The starting design is a 64-residue minibinder with two helices, and it has no reliably predicted position on its target, a PRC-barrel domain-containing protein from Sphingomonas. All structures and effects on binding described here are computed, not measured.

Target sequence: MNTSVDSPNPMIASDRVEGTAVYNRNGDRLGTVERFMVDKVSGQAEYAVLAFGGLFGIGHRHYPLPWNALTFDPDKGGYVVDVTQEQIEGAPGYDAEGGDEPSYDREYRERLDAYYTFPPI

Starting binder sequence: SLESEKRRLEKAMDRDEQALIRLRRSGDRNSPAGKARIARLEAALVRLGKRLRAVEEELRRRRQ

Co-folded model of the target and the binder:
């Protein structure tokens, strides 16, 4: 129930996507969307970059998630993914400290897409 | 209640994460003051995350 919102808005400003919380199916908070990756030519958002894993460690890890792995939940005011914290920790990710963000070349994108297409059960 | 504590922690983490993202993108991020603010937010998020994870684990236990 979102009675404080006059009507559902299907659009979100890019800087508001950034900082939106991400949860698992159990309602556990995994982290936040730090940014999203847009194809330079098509303009389509391809990945959401989850800031996750920095709770107990040095620096913060970033985990790109395919955009279609996210479902917006208006009751939570955030996104839900069907993965566990352990599954995200095993995914292709990178440390957030300086210059470590990978190129999103074909090989990296194929690893990301395959990881999240394979059922983790 | 554990559910109200979870919500309170989530709100605090949302605010601090949003501030951290903005600071890391700002032109001030590499100044001494900017670096100090970033470090303080990171430390706060570590503390909040530990507390939140404990609450989440206990709620999961009860849902079993």
């Amino acid at each position: 129930m979102n009675t404080s919102v006059d009507s559902p808005n299907p659009m979100i400003a890019s800087d508001r996507v950034e900082g939106t919380a991400v949860y698992n199916r159990n309602g556990d908070r995994l982290g936040t969307v730090e940014r999203f990756m847009v194809d330079k030519v098509s303009g389509q958002a391809e990945y959401a970059v989850l800031a996750f894993g920095g709770l107990f460690g040095i620096g913060h890890r970033h985990y790109p998630l395919p955009w279609n792995a996210l479902t917006f939940d208006p009751d939570k005011g955030g996104y839900v993914v069907d993965v566990t914290q352990e599954q995200i920790e095993g995914a292709p990710g990178y440390d957030a400290e300086g210059g470590d963000e990978p190129s999103y070349d074909r090989e990296y994108r194929e690893r990301l897409d395959a990881y999240y297409t394979f059922p983790p059960i | 209640s554990l559910e109200s504590e979870k919500r309170r922690l989530e709100k605090a983490m949302d605010r601090d994460e949003q501030a951290l993202i903005r600071l890391r993108r700002s032109g001030d991020r590499n100044s001494p003051a900017g670096k100090a603010r970033i470090a303080r937010l990171e430390a706060a998020l570590v503390r909040l995350g530990k507390r939140l994870r404990a609450v989440e684990e206990e709620l999961r236990r009860r849902r079993q």

Each mutant is compared with the parent sequence, meaning the best design up to that point. E56N, in binder helix 2, is predicted to weaken binding. It replaces a carboxylate with a shorter, neutral amide, but neither version docks reliably, so no contact explains the loss.

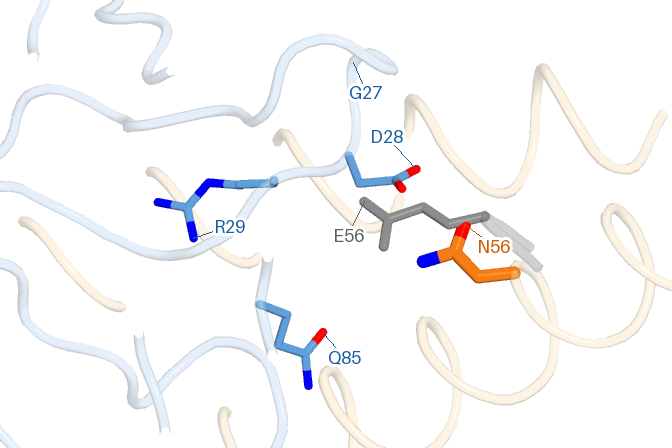
E56N is shown with target Gly27, Asp28, Arg29 and Gln85, with the old side chain in gray, the new one in orange and target residues in blue. Each close-up shows one of several predicted models, with close polar atoms joined by dashes; a bond that most other predictions lack is treated as absent in the text.

M13I+E56D is inferior by the score. Helix 1 gains a β-branched residue and helix 2 a shorter acid. Both generally favor helices less than the residues they replace, although without a settled pose this is only a possible cause.

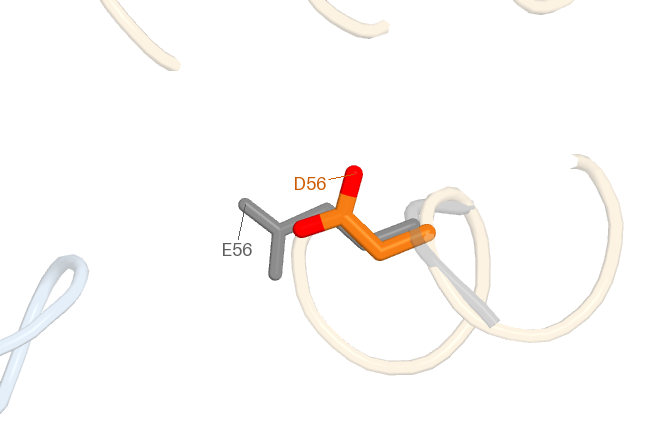
E56D is shown with the old binder laid onto the new pose and no target residue close enough to draw.

K50L leaves predicted binding about the same, and the parent sequence is retained. The mutant can be placed on the target, but Leu50 in helix 2 only grazes target Gly54 and Phe56, perhaps burying too little surface to help.

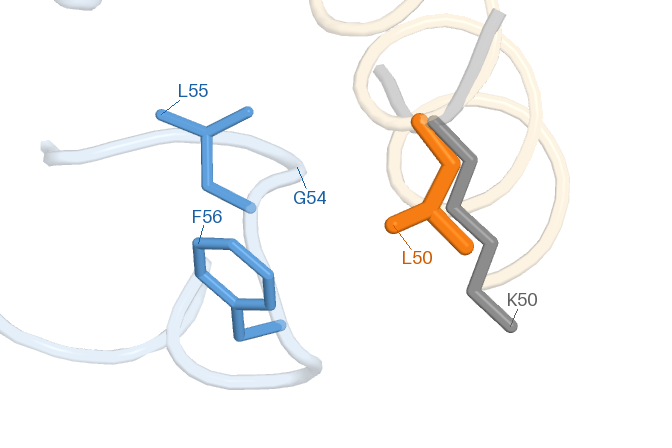
K50L is shown with target Gly54, Leu55 and Phe56.

For K6R+R53N, predicted binding is weaker. The helix 1 mutation preserves a positive charge, whereas the helix 2 mutation removes one and shortens the side chain. Placement is uncertain before and after, leaving the cause open.

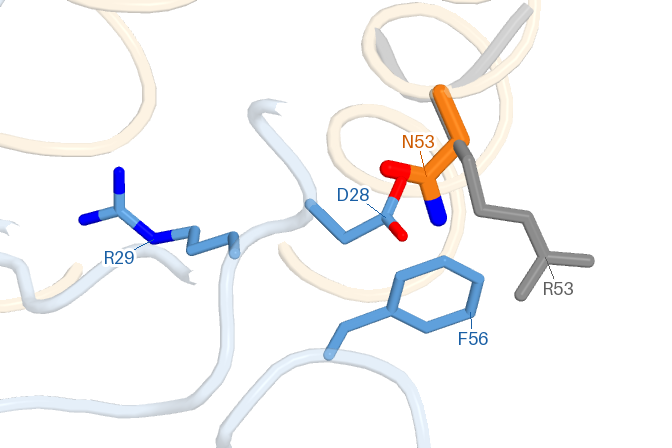
R53N is shown with target Asp28, Arg29 and Phe56, with the old binder laid onto the new pose.

M13D+V46E is predicted to weaken binding. Each helix trades a hydrophobic side chain for an acid, which would be costly to bury, but there are no dependable contacts against which to check that idea.

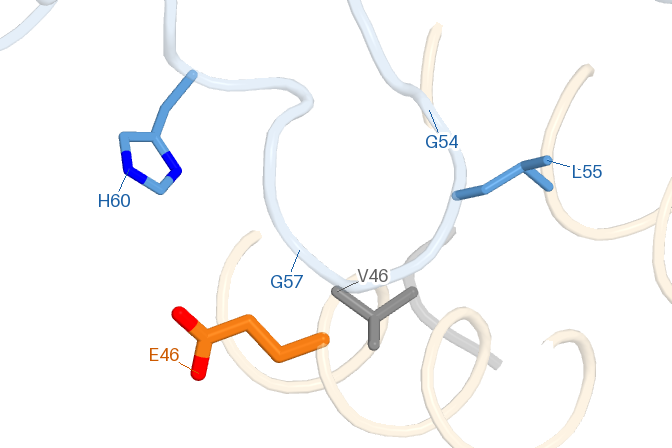
V46E is shown with target Gly54, Leu55, Gly57 and His60.

L45I+V46T is predicted to strengthen binding and becomes the parent sequence. The binder now adopts a defined pose, with Ile45 in helix 2 resting against target Leu55 and Thr46 lightly brushing target Leu55 and Ile58. These β-branched side chains may fit the hydrophobic target loop better, though their contributions cannot be separated.

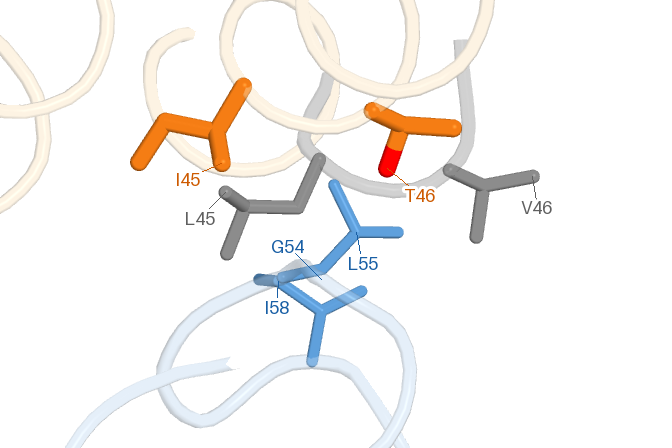
L45I+V46T is shown with target Gly54, Leu55 and Ile58.

With I21L+R53W, predicted binding is much weaker. In the parent sequence, Ile21 in helix 1 lies against target Glu18 and Phe56, and Arg53 in helix 2 hydrogen-bonds to the backbone of target Gly53. The mutant has no reliable pose. A rigid indole may be unable to reproduce arginine's bond, and leucine's different branching may also disturb packing.

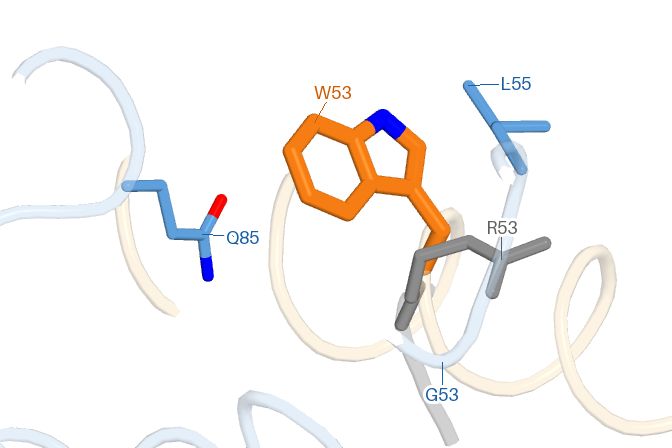
R53W is shown with target Gly53, Leu55 and Gln85.

R60E is far inferior by the score. Arg60, near the end of helix 2, forms a salt bridge with target Asp28, and with glutamate there the binder loses its defined placement. Charge reversal probably turns an attraction into a repulsion.

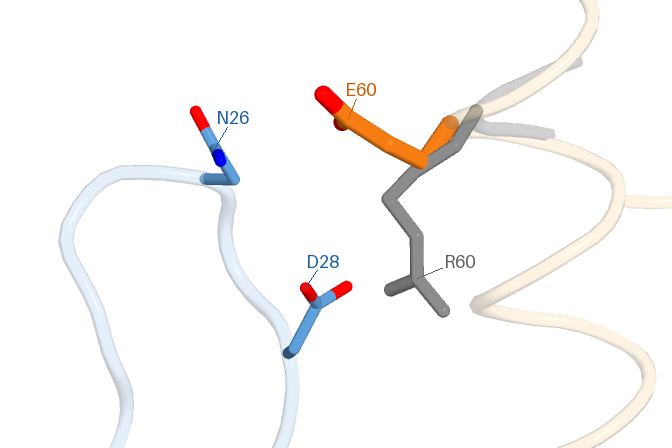
R60E is shown with target Asn26 and Asp28, with the mutant laid onto the earlier design's pose.

E56D+R63E is predicted to weaken binding greatly. Despite their like charges, binder Glu56 sits against target Asp28, and it hydrogen-bonds to the backbone of target Arg29. Binder Arg63 makes only glancing contact with target Asn26. The mutant cannot be placed with confidence. Aspartate may be too short for the backbone bond, and Glu63 adds negative charge near an already acidic region.

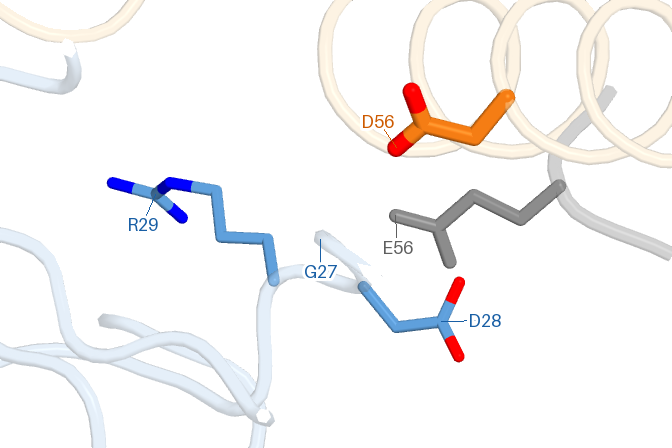
E56D is shown with target Gly27, Asp28 and Arg29.

I21T gives weaker predicted binding. The packing of binder Ile21 against target Glu18 and Phe56 gives way to an uncertain pose. Threonine keeps the β-branch but is smaller and polar, which suggests that nonpolar bulk matters here.

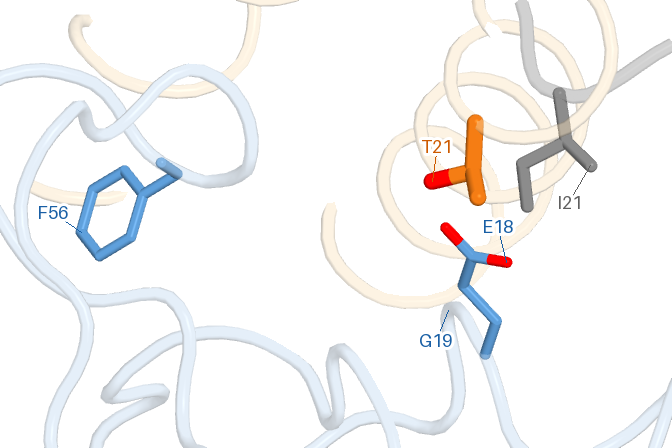
I21T is shown with target Glu18, Gly19 and Phe56.

E42R+G49N is predicted to strengthen binding greatly, and both helix 2 mutations are carried forward. Whereas Glu42 rests on target Ile58, Arg42 forms a salt bridge with target Glu97, lies against target Phe56 and hydrogen-bonds to its backbone. Gly49 scarcely reaches target Leu55, while Asn49 packs against target Gly53. Helix 1 gains contacts too: Met13 meets target Arg29, and Glu17 hydrogen-bonds to target Thr32 and the Leu55 backbone. Complementary charge and fuller packing plausibly both contribute.

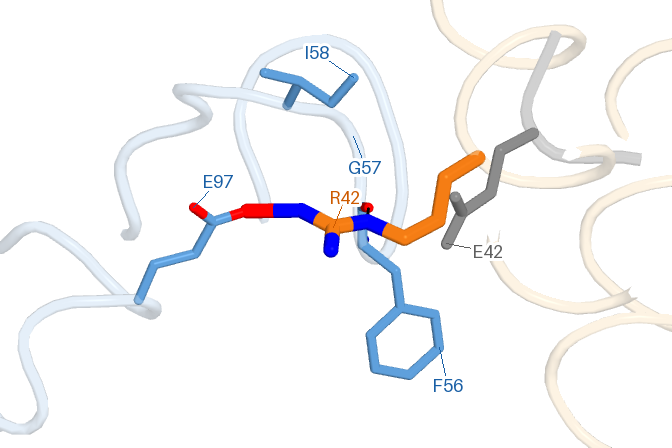
E42R is shown with target Phe56, Gly57, Ile58 and Glu97.

For E17V+E56F, predicted binding is much weaker. Binder Glu17 has a salt bridge with target Arg29 in addition to its hydrogen bonds, and binder Glu56 bonds to the backbone of that same arginine. Neither nonpolar side chain can make these interactions, which may explain why the mutant has no settled pose.

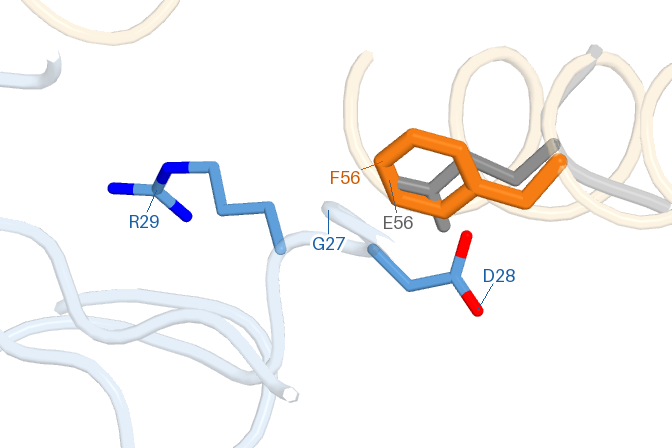
E56F is shown with target Gly27, Asp28 and Arg29, with the mutant laid onto the earlier design's pose.

M13L is superior by the score and joins the parent sequence. Leucine, like methionine, lies against target Arg29, but the pose shifts. Binder Glu10 now also meets Arg29, and binder Gln18 packs against target Gly19 and bonds to its backbone. Meanwhile, binder Glu17 loses its salt bridge and its hydrogen bonds to target Thr32 and Leu55. Leucine's less flexible side chain may favor the new seating, although this exchange of contacts does not clearly explain the gain.

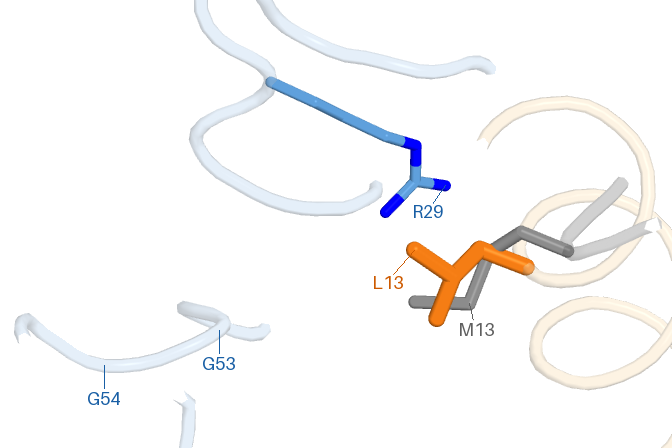
M13L is shown with target Arg29, Gly53 and Gly54.

E17D+Q18R is predicted to strengthen binding, and both helix 1 mutations are kept. Asp17 preserves the packing against target Thr32 and restores the salt bridge with target Arg29. Arg18 makes the same kinds of contact with target Gly19 as glutamine does. The shorter acid may suit the shifted pose, but neither mutation is tested alone.

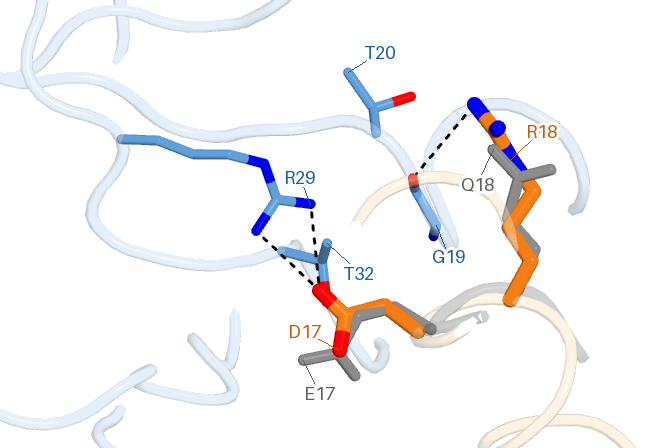
E17D+Q18R is shown with target Gly19, Thr20, Arg29 and Thr32.

E10D+N49G is inferior by the score, so the parent sequence stands. Where Glu10 simply rests on target Arg29, Asp10 forms a salt bridge and a backbone hydrogen bond with it and contacts target Tyr23. Binder Asp17 also gains a hydrogen bond to target Thr32. In helix 2, however, the packing of Asn49 against target Gly53 and Gly57 is replaced by a faint contact with Leu55. That loss, together with glycine's low helix propensity, may outweigh the added polar contacts.

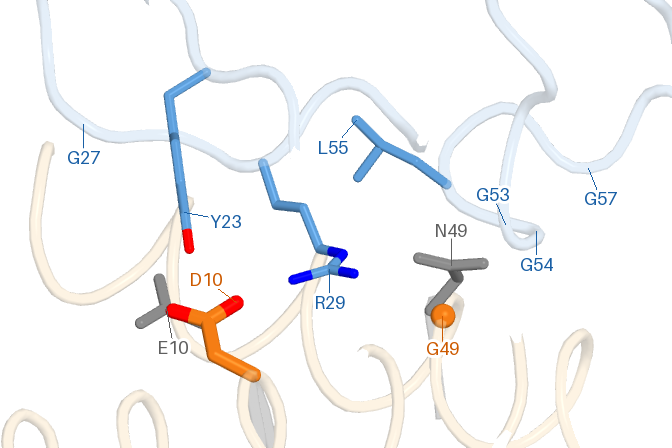
E10D+N49G is shown with target Tyr23, Arg29, Gly53, Leu55, Gly57 and neighboring residues.

K50I+E56M is predicted to weaken binding greatly. Lys50 lies along target Gly57 and Ile58, whereas Ile50 only skims target Phe56. Met56 gives up glutamate's contacts with target Asp28 and Arg29 and hardly reaches Gly27. Binder Lys6 and Arg53 also lose their bonds to the backbones of target Gly27 and Arg29, respectively, suggesting that both helices sit less securely.

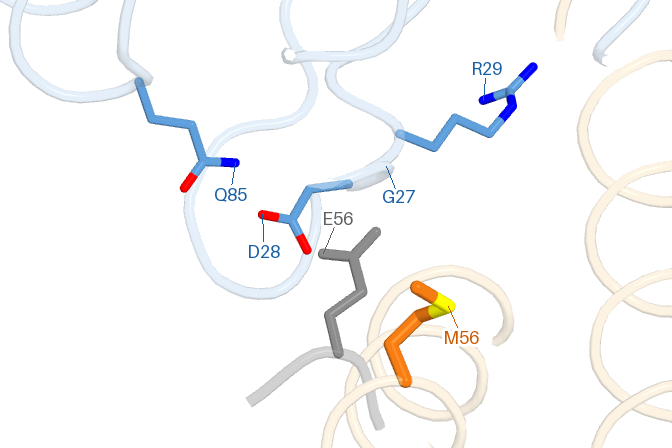
E56M is shown with target Gly27, Asp28, Arg29 and Gln85.

The best design overall is M13L+E17D+Q18R+E42R+L45I+V46T+G49N. Its predicted binding is much stronger than that of the starting design, and its interface is modelled with confidence.

Final binder sequence: SLESEKRRLEKALDRDDRALIRLRRSGDRNSPAGKARIARLRAAITRLNKRLRAVEEELRRRRQ

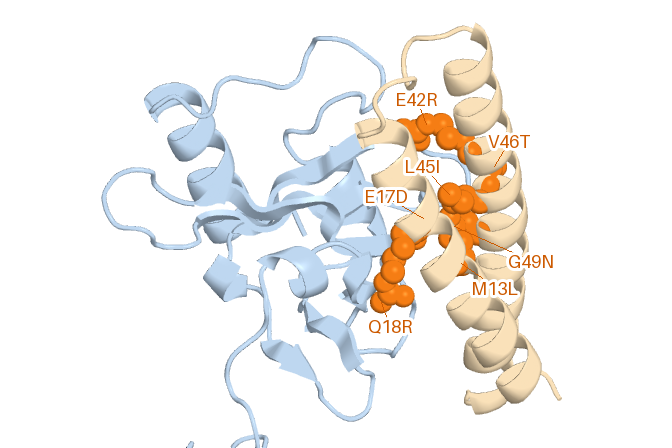
The final complex is shown with the target in pale blue, the binder in pale orange and side chains that differ from the start as orange spheres.

The predictions favor a binder that surrounds target Arg29. Binder Asp14 and Asp17 pair with its charge, Glu10, Leu13 and Leu52 pack against it, and Arg53 and Glu56 hydrogen-bond to its backbone. The target's acids are met by arginines: binder Arg60 pairs with Asp28, Arg42 with Glu97, Arg24 with Glu34, and Arg25 with Glu18 and Glu34. The long basic side chains of binder Lys6 and Arg18 reach the target backbone at Gly27 and Gly19.

The target's glycine-rich, hydrophobic loop from Gly53 to Ile58 is covered by binder Thr46, Asn49 and Lys50, so polar side chains can supply the packing there. Binder position 21, which finally rests against target Glu34, favors isoleucine over threonine.

The predictions argue most directly against an acid at binder position 60 and a small polar residue at 21. Glutamate is best retained at 56 despite the nearby target Asp28, since every mutant that replaces it is inferior by the score, although most carry a second mutation. On the evidence of paired mutations alone, the predictions also disfavor glycine at 49, valine at 17 and the loss of arginine at 53.